A nanobody against an Asp23/Gls24 family envelope stress response protein

The target, an Asp23/Gls24 family protein from the Terrabacteria group, possibly one domain of it: MVIAPRVLEVITGIAAAKVDGVHSLQNKRVADSWSKTSLNKGVYLETDDEGQVTADIYVYLEYGVNVPAVSMDIQRAVKTAVYNYAEVQVAAVNIHVS

The starting nanobody: QVQLVESGGGLVQAGDSLRLSCAASGRTFSDHLMGWFRQALGKEREFVAVILWSVGLTYYTDSVKGRFTISRDNAKNTVYLQMNSLKPEDTAVYYCARNDDLGTGFFKSEEGYDYWGQGTQVTVSS

This is the structural model for those sequences.
């Protein structure tokens, strides 16, 4: 049973989107002739030199939320969902708030 | 090529339940997203629900949480939308949609879906 990296990205994105206080997931958008080649999601998974998975998640939060608290909720939700659905431990979840 | 055919729409009273079906024909090997969108008269098409086929992970727009349930039947290659406690504001044409690329961040957006059904009308009278 193989879990493709793209599937992990979708699990991560959905888990983050479910957290109270998260408005949307999005990279910045460039509407000129120079488009981002693979950026379309707000979720980036990478494996480091030691084989550990790291997630970088780009979010817009609802106005007035407690940013540190929502960020921690996202981290927890993503780690839980990725482990529960894919049996993958994510070593770090980095939250980038716009 | 994948074809999607919705069914199960109709006219119901507020408070009623209705189940929509979306049968997919054609085959794909890859994992995919299946979603439901709806469009009320004079409004833009809006996201309702999505399911990640392989693992069954779901997401719902706020206005339908707790009332609608998306599910799938792998053997029939069919996705369902169980709509309970229907309200007049749920009146719309409901569309089934499918994304084979698994683009993250676009699962709530029309641009994230490659295949669309013809739509099925749901009308909820008060």

The site centered on a target helix carrying R6, V7, V10, I11, I14, A17 and K18, flanked by helical Y85 and a loop containing N40 and K41. The binder met it mainly through CDR2 and CDR3, numbered here sequentially along the chain. All structures and binding effects were computed, and none was tested experimentally. Each variant was made from and compared with the working design, the best so far, initially the starting nanobody.

The binder bearing L52T, V55L, L57M and T104S was predicted to stick far worse than the working design. In CDR2, L55 gained the target's I11 and M57 gained its A15, but T52 only grazed its V10. In CDR3, S104 lost the backbone hydrogen bond to target K41, and the binder shifted. No single substitution could be blamed.

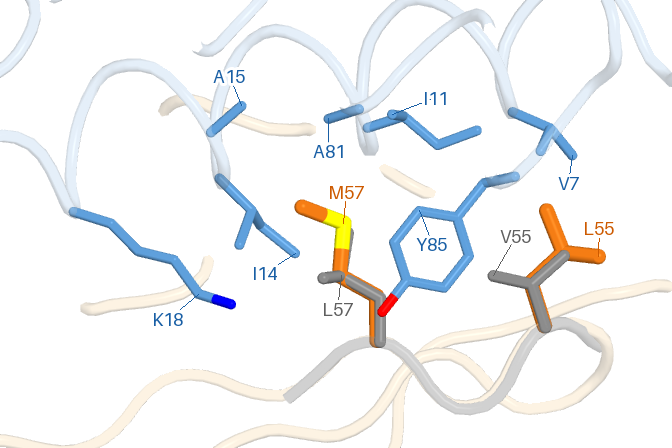
L57M and V55L near target I11, I14 and Y85, with old side chains gray, new ones orange and target residues blue. Throughout, dashed lines are the polar contacts of just the one model drawn; only those that persist from model to model count as bonds in the text.

With L57F alone, predicted association was strongly disfavored. Leucine had lain against the target's I11, I14 and Y85, and phenylalanine added A15 and A81. Touching more was not enough, perhaps because a rigid ring fitted this hydrophobic patch awkwardly.

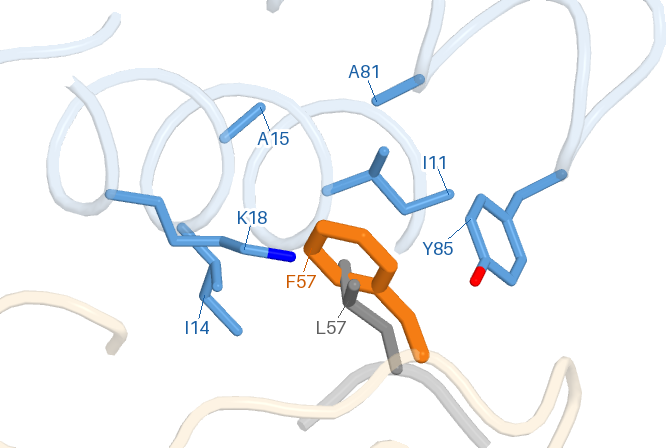
L57F among target I11, I14, A15, A81 and Y85.

Together, L33V, V55A and F106K sharply reduced predicted binding. The original side chains had rested on the target's V10, Y85 and N40, respectively. The variant could not be placed reliably, so lost nonpolar surface was only a plausible cause.

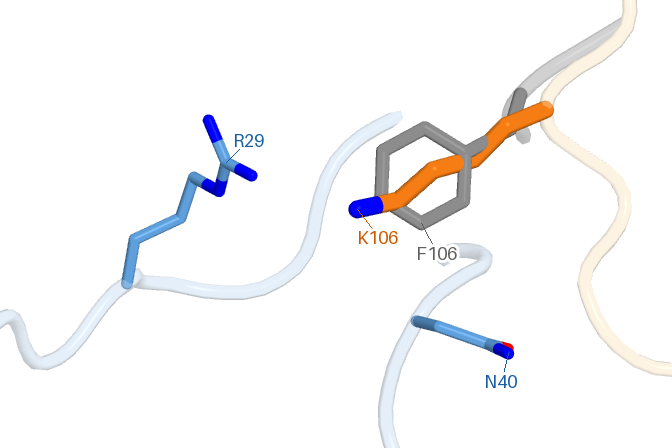
F106K, overlaid on the earlier pose, near target R29 and N40.

The modeled effect of T58N, Y59Q and F106Y was to weaken binding greatly. N58 kept the backbone hydrogen bond to target K18. Q59 replaced ring packing on target A17 with a hydrogen bond to its backbone, while Y106 left target N40 and merely brushed K41. The new bond apparently did not repay the lost packing.

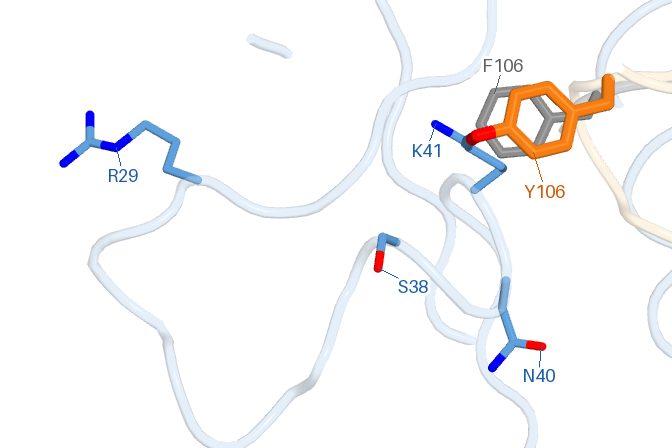
F106Y near target N40 and K41.

Next came L52I, Y59Q, D101Y and G103E. The predicted outcome was a large loss of affinity. The binder's L52 had covered target V10, its Y59 had lain on A17 and K18, and its D101 and G103 had skirted R6. No dependable binding arrangement emerged to explain the loss.

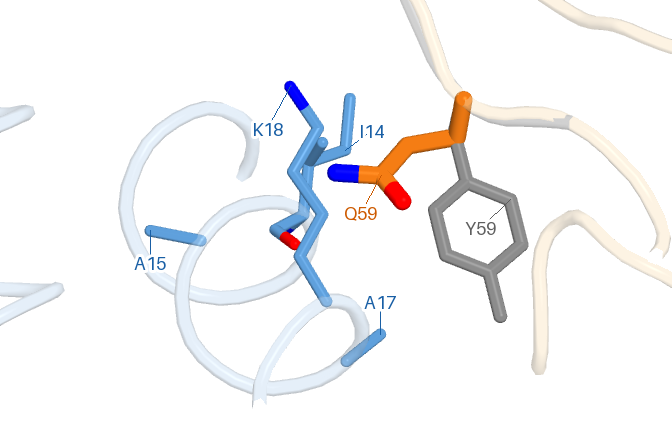
Y59Q, overlaid on the earlier pose, near target A17 and K18.

The binder was modified through L57F, Y59S and T104D, and its predicted affinity fell steeply. Its placement was uncertain. Besides repeating the unfavorable phenylalanine, it gave up the ring over target A17 and K18 and put an acid where threonine had touched target E9.

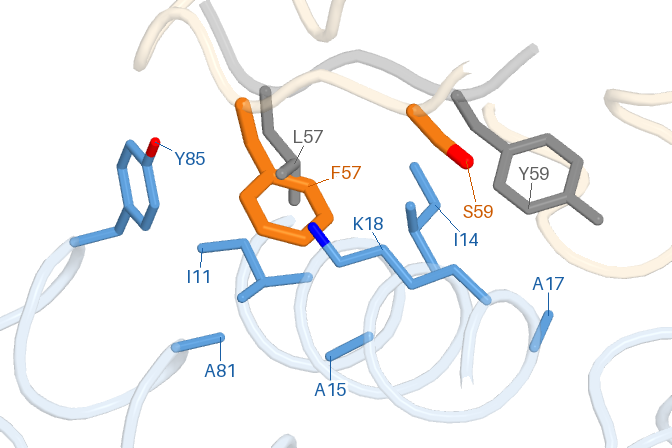
L57F and Y59S near target I14, A17, K18 and Y85.

The binder bearing L57I, Y59G and F107L was expected to stick worse. I57 kept leucine's partners, but G59 hardly reached the target, and L107 held target I14 while losing G13 and A17. A new salt bridge from binder K65 to target D20 came with binder D62 near that same acid. Removing both rings probably left the helix less well covered.

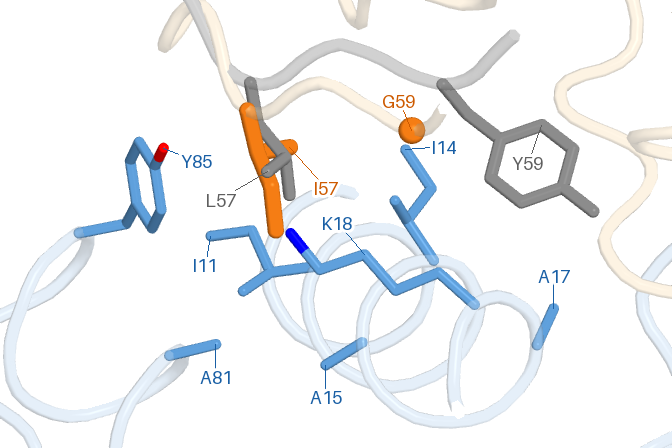
L57I and Y59G near target I11, I14, K18 and Y85.

With L57D, D101W and F106E, modeled association was heavily disfavored, and no credible pose was found. Binder F106 had rested on target N40, and D101 near R6. Aspartate at binder position 57 would face the target's I11, I14 and Y85, where burying a charge should be costly.

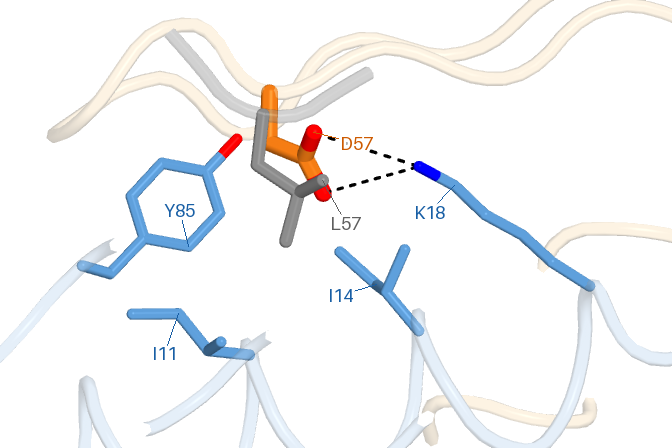
L57D near target I11, I14, K18 and Y85.

On its own, L57M boosted predicted binding. Methionine kept the target's I11, I14 and Y85 and added A15, while binder V55 gained target I11. Phenylalanine had also reached A15, so the advantage probably lay in a flexible, unbranched chain settling into the patch. This variant became the working design.

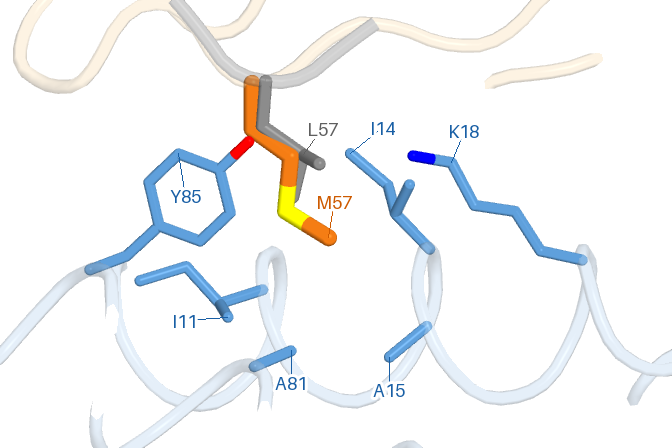
L57M among target I11, I14, A15 and Y85.

The computed effect of G103S, T104E and K108R, all in CDR3, was to strengthen binding. In the working design's model these positions had only skimmed the target. E104 now lay against target E9, V10, K41 and V43 and hydrogen-bonded to the backbone of G42 and V43, despite E9's like charge. R108 bonded to the backbone of target H23, while S103 made no lasting contact. The new bonds may have anchored the loop, and all three substitutions were carried forward.

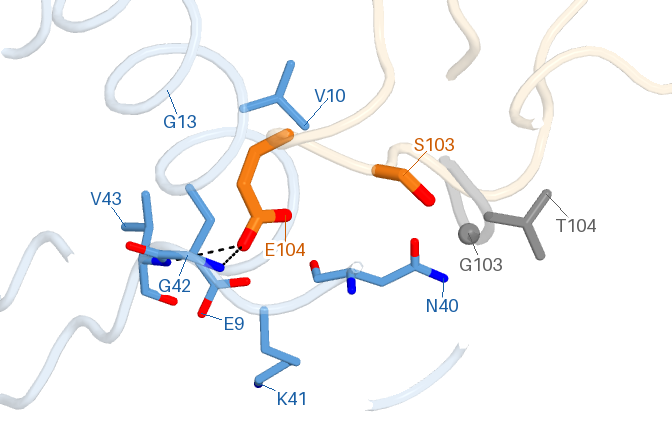
T104E and G103S near target E9, K41, G42 and V43, with the old binder overlaid on the new pose.

Next came D31I, in CDR1. The predicted outcome was a loss of affinity. Aspartate had touched target V7, whereas isoleucine, though hydrophobic, found no steady partner. Backbone hydrogen bonds from binder D101 to target R6 and binder E104 to target V43 also disappeared, suggesting an effect that spread into CDR3.

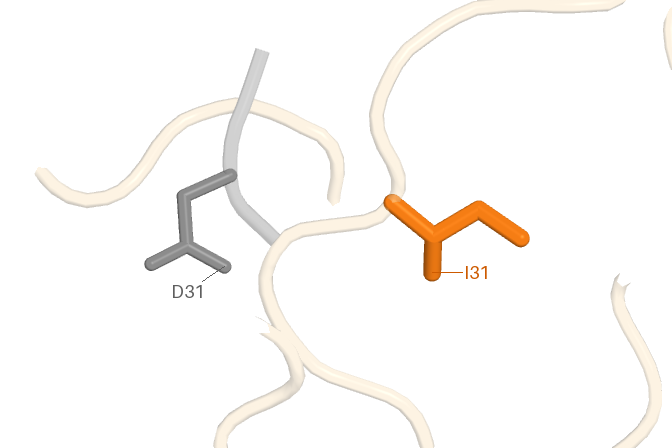
D31I, with the old binder overlaid on the new pose and no target residue close enough to draw.

The binder was modified through D31Y, G56M and R108Q, and its expected affinity dropped sharply. Y31 kept target V7 and bonded to the backbone of V2, but M56 found no partner and Q108 lost target H23. The binder moved, and the bonds to target R6 and V43 vanished here too.

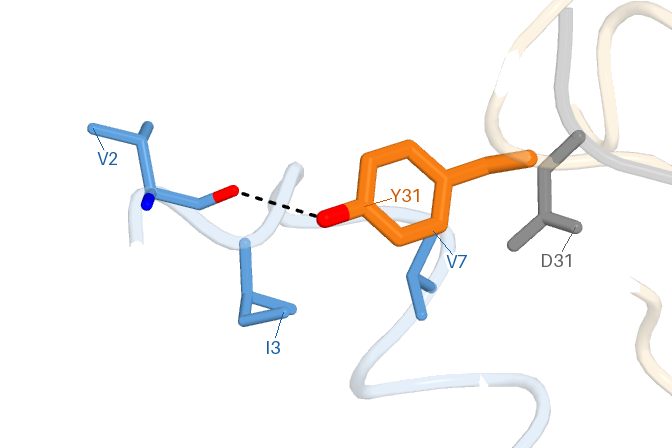
D31Y near target V2, I3 and V7.

The binder bearing L52Y, G56V and R108T was predicted to stick far worse. Y52 reached target V7 as well as V10, and V56, like glycine, only grazed target Y85. T108 lost target H23, while binder D31 and Y59 lost target V7 and I14, respectively. The larger ring may have displaced its neighbors.

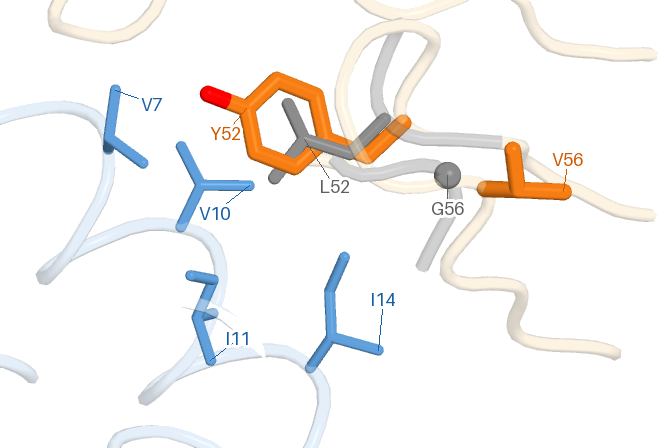
L52Y and G56V near target V7, V10, I11 and I14.

With S54A, N99Q, E104T and G105P, predicted association was favored. A54 settled onto target V7, which binder L52 now also touched. Where glycine had made no steady contact, P105 lay against target Q26, N27 and K41, and binder F106 moved from target N40 to N27. T104 kept only target V43, giving up glutamate's hydrogen bonds but also its like-charge pairing with E9. Q99 stayed off the interface. Proline may have steadied CDR3, though its share was not isolated. All four joined the working design.

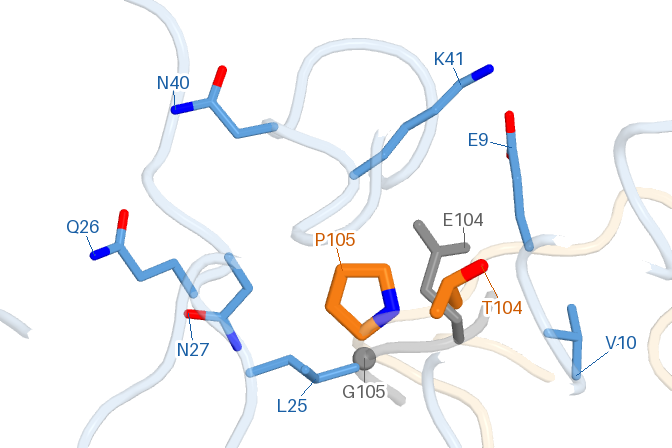
E104T and G105P near target E9, Q26, N27 and K41.

By itself, G112A reduced predicted binding. Neither residue held a contact with the target, so the cause was probably indirect, perhaps a loop shape that needed glycine. Contacts were reshuffled, with binder T104 losing target V43 and binder P105 trading target N27 for L25.

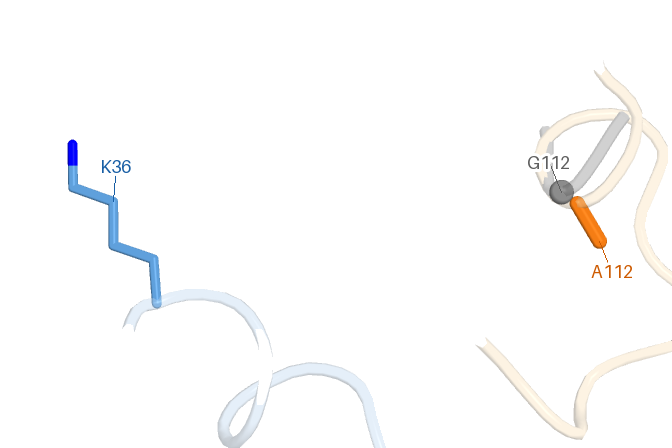
G112A near target K36.

The modeled effect of L52F, V55R, R108T and G112E was to weaken binding severely, and the pose was unresolved. The variant enlarged the side chain over target V7 and V10, put a charge where valine had met target I11 and Y85, and removed the arginine bonded to target H23. Any of these, or losing the glycine, could have mattered.

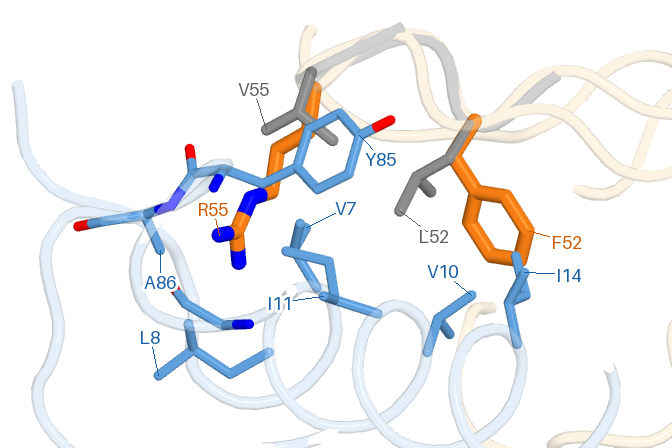
V55R and L52F, overlaid on the earlier pose, near target V7, V10, I11 and Y85.

Next came M57L, T104R and F107S. The predicted outcome was a large loss of affinity. L57 gave up target A15, R104 left V43, and S107 abandoned I14 and A17. The binder shifted and lost its hold on target N27, consistent with CDR3 relying on its nonpolar contacts.

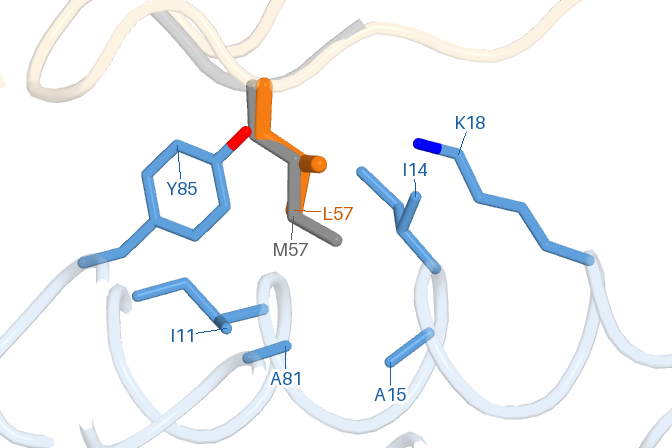
M57L near target I11, I14, A15 and Y85.

The binder was modified through V55T, S103G and R108M, and its computed affinity fell a long way. T55, similar in shape to valine but more polar, kept target Y85 and lost I11. G103 brushed target R6, and M108 lacked the polar group that had bonded to target H23.

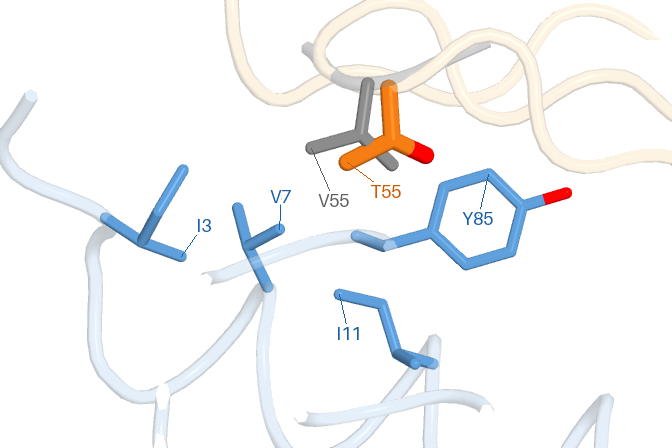
V55T near target I11 and Y85.

The binder bearing M57A, L102F, R108G and D114A was expected to stick far worse, and could not be positioned with confidence. It shortened the methionine and arginine that had reached target A15 and H23, and put a ring where leucine had fitted against target R6, V7 and V10. Binder D114 had only skimmed target K36.

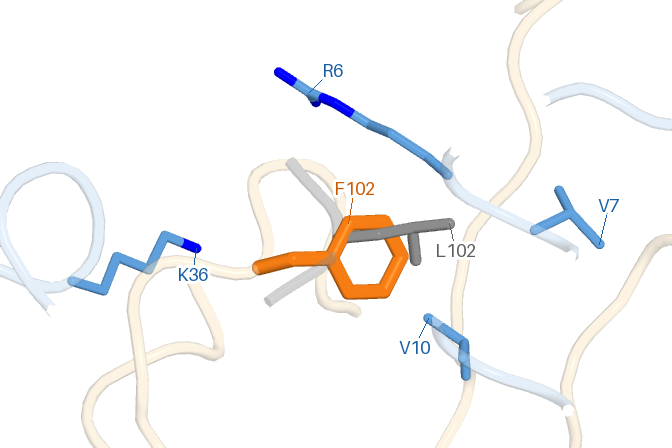
L102F, overlaid on the earlier pose, near target R6, V7 and V10.

The best design carried S54A, L57M, N99Q, G103S, G105P and K108R, with position 104 back at threonine. It was predicted to bind far better than the starting nanobody, with a confidently modeled interface.

Its sequence: QVQLVESGGGLVQAGDSLRLSCAASGRTFSDHLMGWFRQALGKEREFVAVILWAVGMTYYTDSVKGRFTISRDNAKNTVYLQMNSLKPEDTAVYYCARQDDLSTPFFRSEEGYDYWGQGTQVTVSS

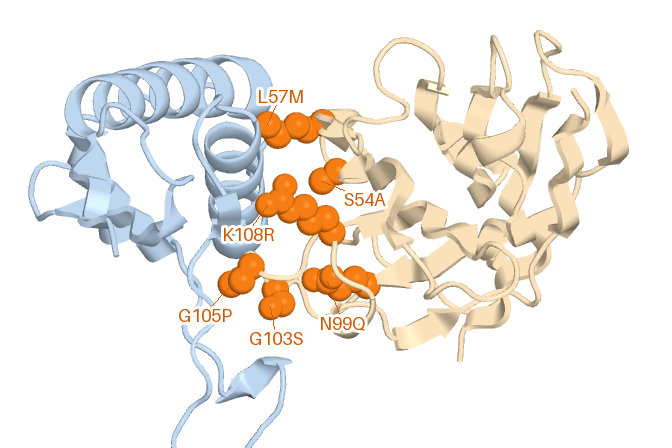
The final complex, with the target pale blue, the binder pale orange and side chains that differ from the start as orange spheres.

The predictions favored close nonpolar coverage of the target's helix. Binder L52, A54 and L102 covered target V7 and V10, binder V55 and M57 met the patch around I11 and Y85, and the rings of binder Y59 and F107 lay over I14 and A17. At the edges, the favored design bonded binder T58 to target K18, D101 to R6 through a salt bridge, and R108 to the H23 backbone, while binder P105 and F106 rested on the loop around target N27.

The clearest preferences came from single substitutions: methionine over leucine, and leucine over phenylalanine, at binder position 57, with D31 and G112 better kept than changed to isoleucine and alanine. Less certainly, because these changes came in groups, the predictions disfavored polar or charged side chains at binder positions 55 and 57, rings at 52 and 102, removing the rings at 59 and 107, and replacing R108.